# Mutating a nanobody against ribosomal RNA large subunit methyltransferase H

The target was ribosomal RNA large subunit methyltransferase H: MKLLIVAVGQRVPDWAQTACNDYAKRLPPELKLELKAVKTEPRAGKTLASLLAAERGRIEAAIPRGAQVVALDERGTRLTTLALAERLRGWQLVGDTVALLVGGPDGLDPALRQAAHERIRLSDLTLPHALVRVLLIEQLYRAWSLHAGHPYHRE

The starting nanobody, numbered sequentially rather than by an antibody scheme, was: QVQLVESGGGLVQAGGTLKLSCAASGSISSLNVLAWYRQAPGKQRELVASINRIDRTLYADSVKGRFTISKDNAENTLYLRMNSLKPEDTAVYYCKAISFDGPDDIEYWGQGTQVTVSS

Co-folded model of the target and the binder:
């Protein structure tokens, strides 16, 4: 199966890019991870609604037909590492690409959040969007390592 | 509060067709995800098919091309049309709904309907 992360923001700090790359390399071949970064919408002369709608259009263009859409959302389901591992197994049973949506500084357009197949929350804390990207990839690897019995998961 | 009631289960020969219905006590147009799950004896409950608010569908690999999920917002009913049934499809089939309207997602489950496929 393919894990596709669709994230708003093409420029991230070097530490975030390095961390994303490091954890992505650790994933096994049966969990092909791809990151597609889409452009943020320039703010000049635009309402928040118009800005989010433009970013939604870019996100939707990046989502393959038939993909399961999972939105990262502050009001989504809280997940433990174990619960995320169970979700990963469930996604593998469907076999379609899983598109994990990560919004920009202003979050995801409400239409994307309402149309998702799932909404998940990585933390009750407010996190910078670059760190969310790193955490998401790290947690996907940790969830796999728990399922595979790999010592990385540590408990 | 949404109540879900499945119907249309039964005994059918392999290769046969069956249509399951799930009647909701309230409007399904406000629900974000509607799904069918199944549980065979000794197995975990597994996703069969889902349909979201914008009519995007998902199917388990084991049922692709054979099963079709659909909904009727006017009748507040979710359907599963099952073609080319196999003995491996024998299970209790459950209707599920998810609402994103609260601070946490709310899941609703039906009580299930038995489907038995004889060889």
């Amino acid at each position: 199966m393919k894990l596709l992360i669709v994230a708003v923001g093409q420029r991230v700090p070097d530490w975030a890019q390095t961390a994303c790359n490091d954890y992505a390399k650790r994933l096994p071949p049966e969990l092909k991870l791809e990151l597609k970064a889409v452009k943020t919408e320039p703010r000049a002369g635009k309402t928040l609604a118009s800005l989010l709608a433009a970013e939604r259009g870019r996100i939707e263009a990046a989502i393959p037909r038939g993909a399961q859409v999972v939105a990262l959302d502050e009001r989504g389901t809280r997940l433990t590492t174990l619960a995320l591992a169970e979700r990963l197994r469930g996604w593998q049973l469907v076999g379609d690409t899983v598109a994990l949506l990560v919004g920009g500084p202003d979050g995801l357009d409400p239409a994307l959040r309402q149309a998702a197949h799932e909404r998940i929350r990585l933390s009750d804390l407010t996190l910078p969007h670059a760190l969310v990207r790193v955490l998401l990839i790290e947690q996907l690897y940790r969830a796999w390592s728990l399922h595979a019995g790999h010592p990385y998961h540590r408990e | 509060q949404v109540q879900l009631v499945e119907s249309g289960g039964g005994l059918v020969q392999a290769g046969g067709t069956l249509k399951l219905s799930c009647a909701a006590s309230g409007s399904i147009s406000s629900l974000n995800v509607l799904a069918w799950y199944r549980q065979a004896p000794g197995k975990q409950r597994e996703l069969v098919a889902s349909i979201n608010r914008i009519d995007r569908t998902l199917y388990a690999d084991s049922v692709k091309g054979r099963f079709t999920i659909s909904k009727d917002n006017a009748e507040n009913t979710l359907y599963l049309r099952m073609n080319s049934l196999k003995p491996e499809d024998t299970a209790v089939y459950y209707c599920k709904a998810i609402s994103f309207d609260g601070p946490d997602d709310i899941e609703y489950w039906g009580q299930g309907t038995q489907v038995t496929v004889s060889s």

Every structure and every effect on binding described here was predicted by computation, and none was measured.

1. The binder bearing F100R was predicted to stick to the target worse than the starting design. F100, in CDR3, had rested against the target's Q114, A116 and R119, with a backbone hydrogen bond to R119. With arginine there, the model could not place the binder reliably. Trading a flat ring for a positive charge beside the target's R119 probably cost packing and added repulsion.

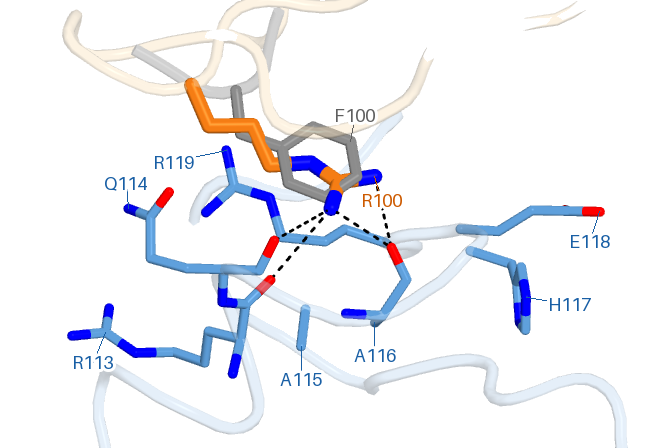
F100R near target residues Q114, A116 and R119, with the old side chain in gray, the new one in orange and the target's residues in blue. Dashes in these pictures mark polar contacts in a single prediction; the discussion ignores those that don't recur across predictions.

2. The R53Y+F100R variant's predicted binding underperformed the starting design. R53, in CDR2, had hydrogen-bonded to the target's Q114, but this variant had no dependable pose in which to compare contacts. F100R had already hurt on its own, so the result showed only that tyrosine at 53 did not rescue it.

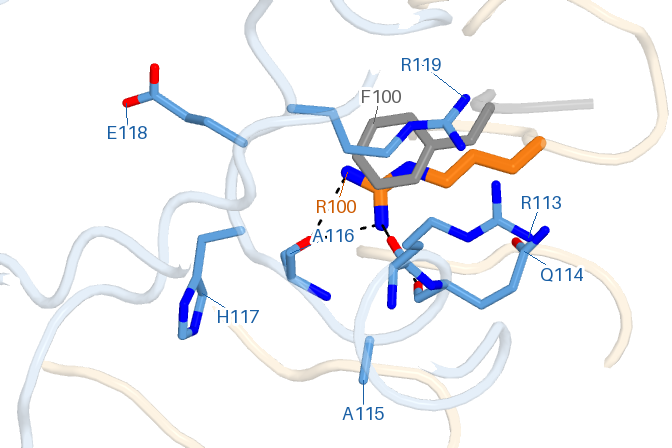
The F100R mutation of R53Y+F100R, beside target residues Q114, A116 and R119.

3. For the L58M variant, the computed affinity declined. L58, in CDR2, had packed against the target's Q68 and H117, and with methionine the binding mode became uncertain. Both side chains are hydrophobic, so the longer, more flexible methionine may simply have been a poorer fit.

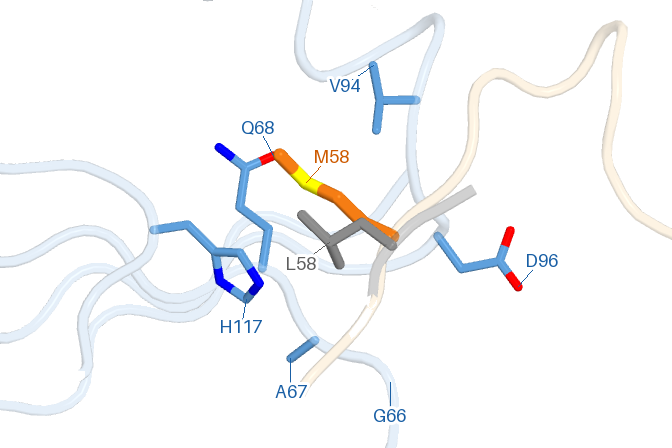
L58M with target residues Q68, V94 and H117.

4. The I54H+D104K variant was expected to bind less avidly than the starting design. I54 in CDR2 had leaned on the target's A115, and D104 in CDR3 had formed a salt bridge with the target's R121. No convincing complex emerged. A polar ring against a small hydrophobic side chain and a lysine facing an arginine were both plausible liabilities, and the pair could not be separated.

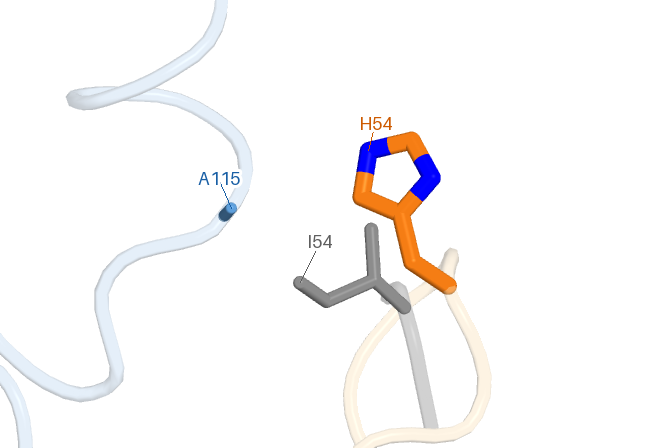
The I54H mutation of I54H+D104K, next to target residue A115.

5. Calculations indicated that S50E+R53G disfavored complex formation. In CDR2, S50 had only grazed the target's H117, while R53 had hydrogen-bonded to its Q114. The variant did not settle into a trustworthy pose. Glutamate may have brought an awkward charge close to the interface, or glycine may have loosened the loop. The starting sequence remained the working design.

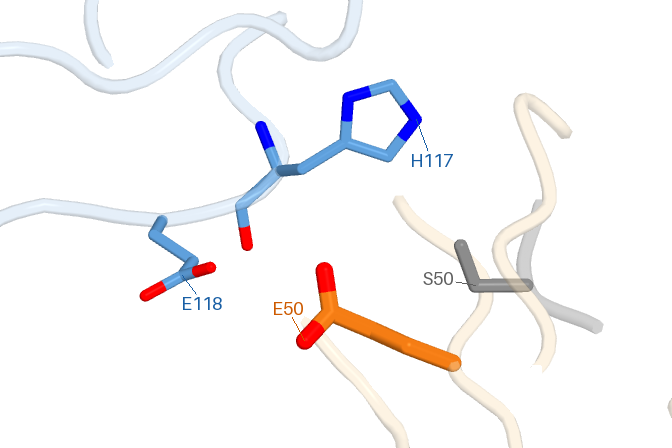
The S50E mutation of S50E+R53G, near target residues H117 and E118.

6. According to the prediction, the I54V variant bound far better than the working design. Valine packed against the target's A115 as isoleucine had, and elsewhere the binder's L58 gained contact with the target's V94. Removing one carbon may have let CDR2 sit more comfortably, although such modest contact changes did not explain so large a gain. I54V was carried forward.

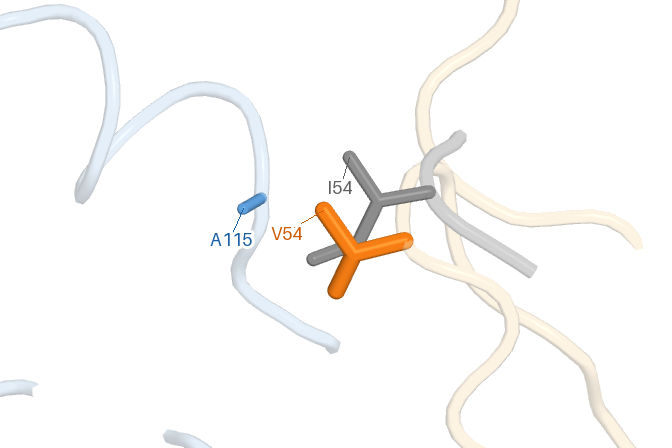
I54V beside target residue A115.

7. The binder bearing F100Y+D101R was predicted to stick better than the working design. Y100 kept the ring against the target's R113, Q114 and R119 and added hydrogen bonds to the backbone of its A116, H117 and E118. Next door in CDR3, D101 had barely reached the target's Q114, and R101 made no lasting contact. The binder's N52 also gained packing on the target's A115. Tyrosine, which offers both a ring and a hydroxyl, looked the likelier contributor, but it was not tested alone. Both mutations were kept.

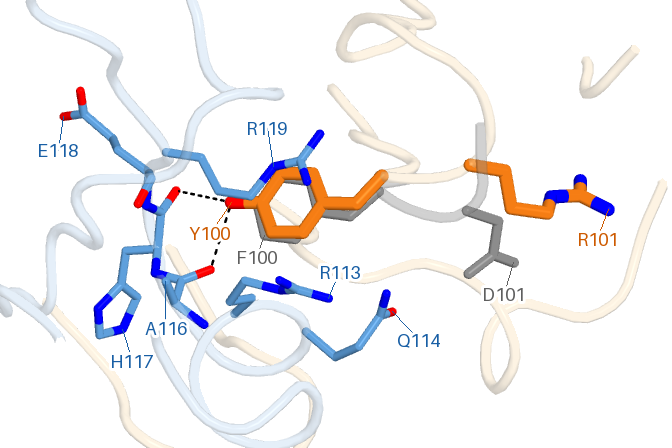
F100Y+D101R along the target stretch from R113 to R119.

8. The R53V+L58V variant's modelled binding outperformed the working design. V53 gave up the hydrogen bond to the target's Q114 and only brushed it, while V58 kept the packing on the target's Q68 and H117 but let go of V94. In the framework, D61 moved its backbone hydrogen bond from the target's L93 to V94 and packed on G95, and K64 regained the salt bridge to the target's D96 seen at the start. Y100 lost its bonds to the target's H117 and E118. The smaller side chains may have let the binder reseat, though neither could be credited alone. Both joined the working design.

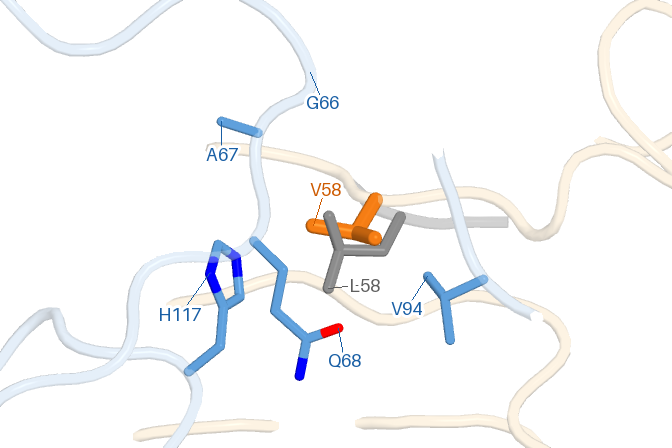
The L58V mutation of R53V+L58V, with target residues Q68, V94 and H117.

9. For the R56L variant, the predicted affinity fell. R56, in CDR2, had hydrogen-bonded to the backbone of the target's P64, and had both packed on H117 and bonded to it through its own backbone. Leucine kept only a glancing contact with that histidine, probably because it lacks arginine's reach and polar tip. A new backbone bond between the binder's D105 and the target's R75 did not compensate.

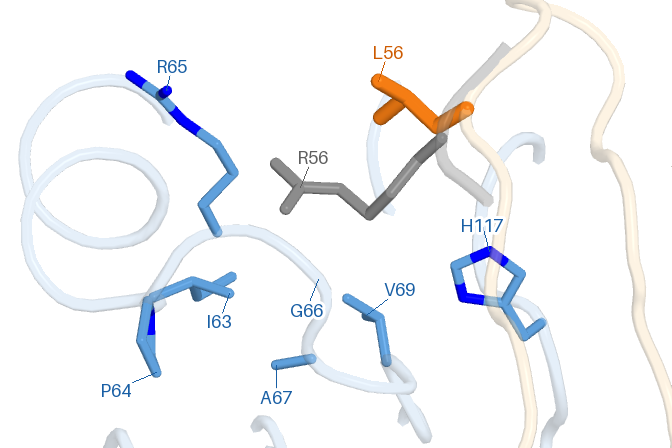
R56L among target residues P64, V69 and H117.

10. The V58T+P103Q variant was expected to bind far less avidly than the working design. V58 had packed on the target's Q68 and H117, whereas P103 in CDR3 had scarcely met the target's R75. The model found no reliable arrangement for the variant. Threonine has roughly valine's shape but puts a hydroxyl into a packing contact, and losing proline could have relaxed CDR3. Either might have been responsible.

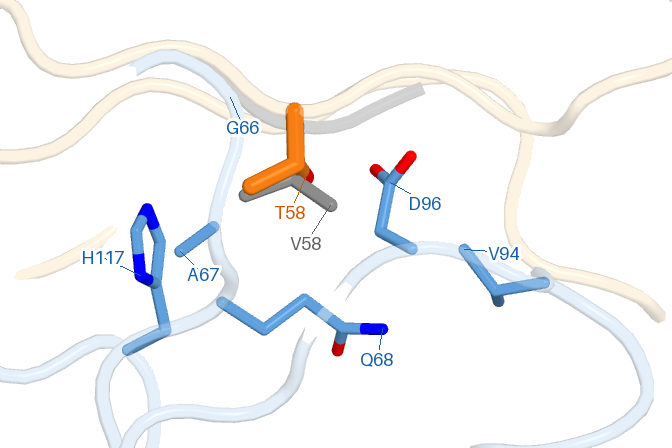
The V58T mutation of V58T+P103Q, near target residues Q68 and H117.

11. Calculations indicated that N32S+Y100F strongly disfavored complex formation. N32, in CDR1, had hydrogen-bonded to both the side chain and the backbone of the target's Q114, and the shorter serine lost the backbone bond. F100 still packed on the target's Q114, A116 and R119 and made a backbone bond to R119, but the bond to A116 was gone. Each mutation thus removed a link to the target's backbone, and both may have contributed.

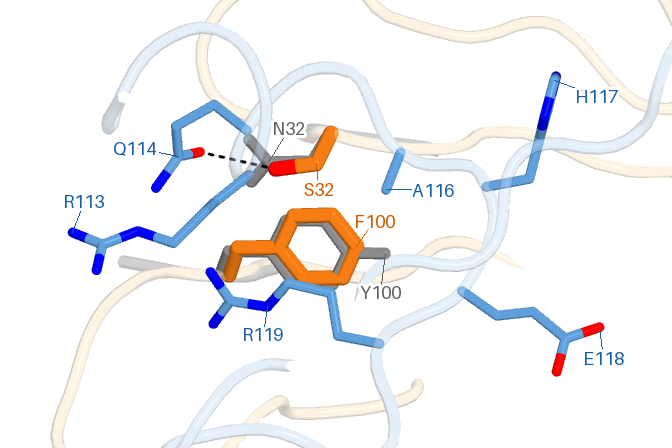
N32S+Y100F with target residues Q114, A116 and R119.

12. According to the prediction, the Y100E variant bound far worse than the working design. Y100 had packed on the target's Q114, A116 and R119 and hydrogen-bonded to the A116 backbone. Glutamate might have paired with R119, yet the binder could no longer be positioned with confidence. Together with F100R, this suggested that the site needed an aromatic surface more than a charge of either sign.

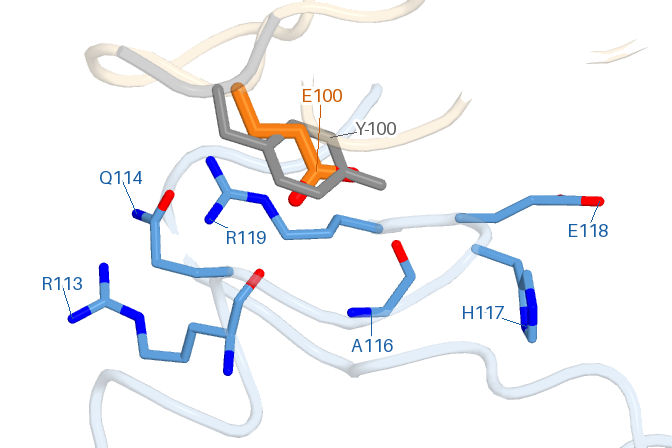
Y100E laid onto the earlier design's pose, near target residues Q114, A116 and R119.

13. The binder bearing N52W+G102Y was predicted to stick far worse than the working design. N52, in CDR2, had hydrogen-bonded to the backbone of the target's A115 and packed on A115 and H117, while G102 in CDR3 had lain at the fringe of the target's R75. The variant's pose was unreliable. Tryptophan may have crowded a snug polar site, and tyrosine may have disturbed a bend that relied on glycine.

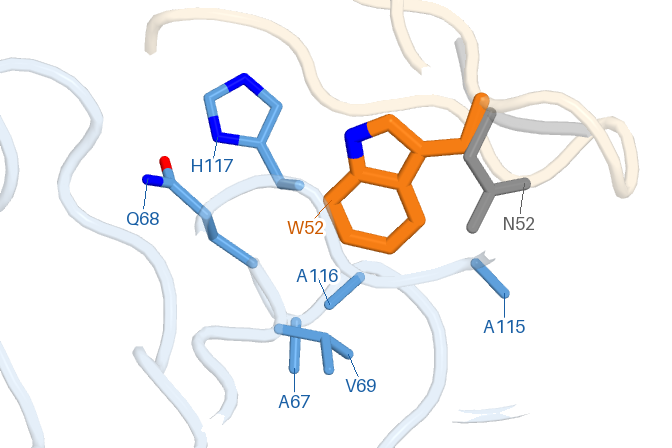
The N52W mutation of N52W+G102Y, beside target residues A115, A116 and H117.

14. The Y59A+Y100F variant's computed binding underperformed the working design. Position 59 in CDR2 made only marginal contact with the target's V94, before and after. F100 kept the ring packing and added the target's R113, but lost the hydrogen bond to A116. Elsewhere, the binder's R56 gained contact with the target's V69, and its D61 lost contact with G95. The missing hydroxyl at 100 was again a suspect, though Y59A could have mattered too.

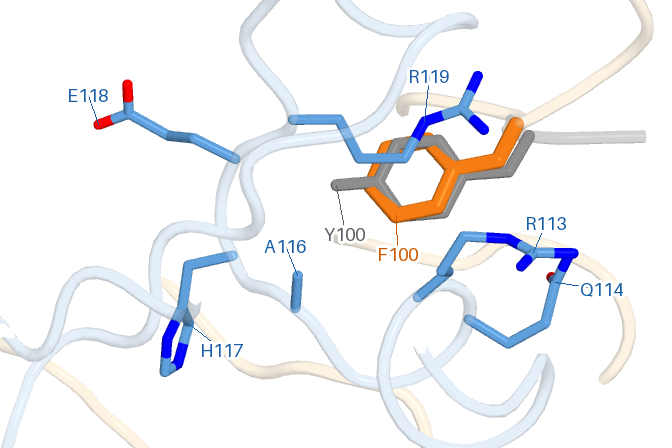
The Y100F mutation of Y59A+Y100F, with target residues R113, Q114, A116 and R119.

15. For the N52K variant, the predicted affinity dropped sharply. Asparagine had bonded to the backbone of the target's A115 while nestling against A115 and H117, and lysine left no well-defined complex. This single mutation suggested that the site suited a short, neutral amide much better than a long, charged chain, which was consistent with the tryptophan variant.

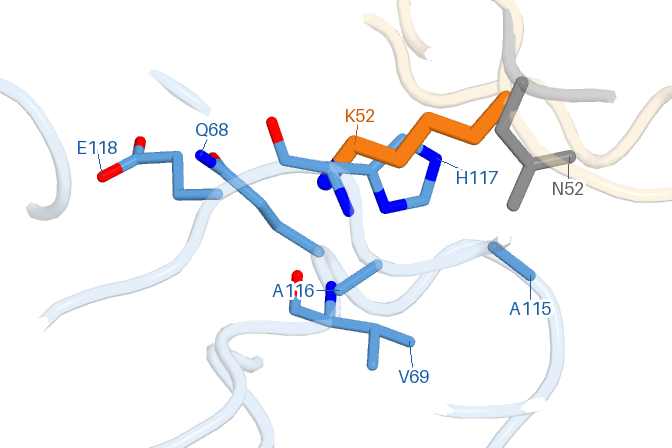
N52K laid onto the earlier design's pose, near target residues A115, A116 and H117.

16. The Y100F+G102A variant was expected to bind far less avidly than the working design. F100 retained the packing on the target's Q114, A116 and R119 but not the hydrogen bond to A116, and A102 lost glycine's faint contact with the target's R75. Every variant containing Y100F had lost that bond and fared worse. This pointed to the hydroxyl, although a second mutation was always present, and here alanine might have strained the loop.

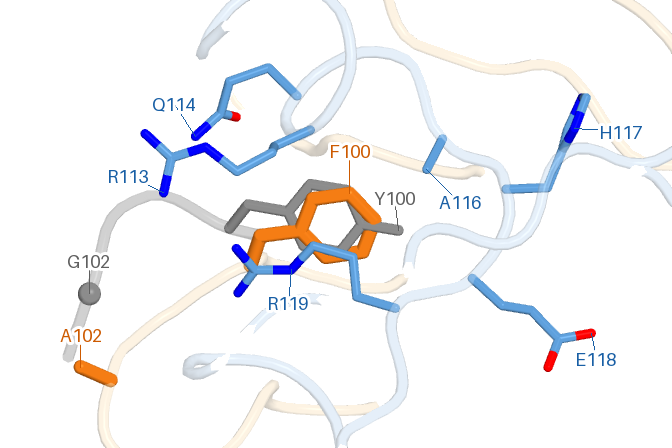
Y100F+G102A with target residues Q114, A116 and R119.

The best design overall was variant 8, which carried R53V+I54V+L58V+F100Y+D101R. It had a confidently modelled interface and was predicted to bind far better than the starting nanobody.

Its sequence was: QVQLVESGGGLVQAGGTLKLSCAASGSISSLNVLAWYRQAPGKQRELVASINVVDRTVYADSVKGRFTISKDNAENTLYLRMNSLKPEDTAVYYCKAISYRGPDDIEYWGQGTQVTVSS

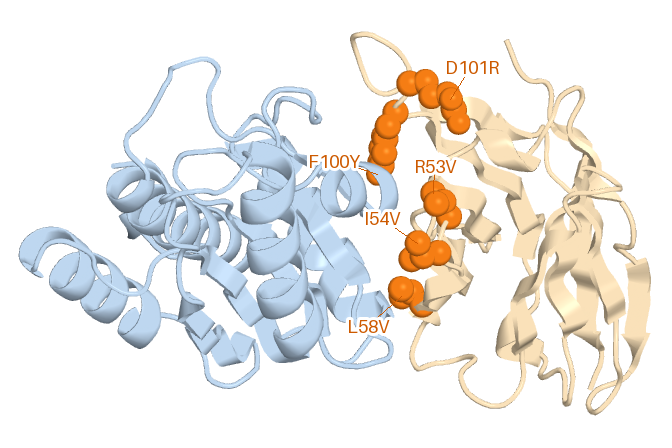
The whole final complex, with the target in pale blue, the binder in pale orange and the side chains that differ from the start as orange spheres.

The predictions favored a binder that gripped the target from Q114 to R119, largely through its exposed backbone. That called for an aromatic ring at binder position 100, preferably tyrosine bonding to A116, and for asparagines at 32 and 52 bonding to Q114 and A115. The long, polar R56 reached the target's P64 and lay against H117. Around this core, the binder's K64 and D105 paired with the target's D96 and R119, while its V33, L47 and D61 met the target's H117, V94 and G95, though none of those positions was varied.

For packing in CDR2, the predictions favored compact hydrophobic side chains: valine at 54 against the target's A115 and, with the support of only a paired change, valines at 53 and 58. They disfavored either charge at 100, lysine at 52, leucine at 56 and methionine at 58. Bulk at 52, serine at 32, polar residues at 54 or 58, a charge reversal at 104 and replacement of G102 or P103 also looked best avoided, although each was seen only alongside another mutation.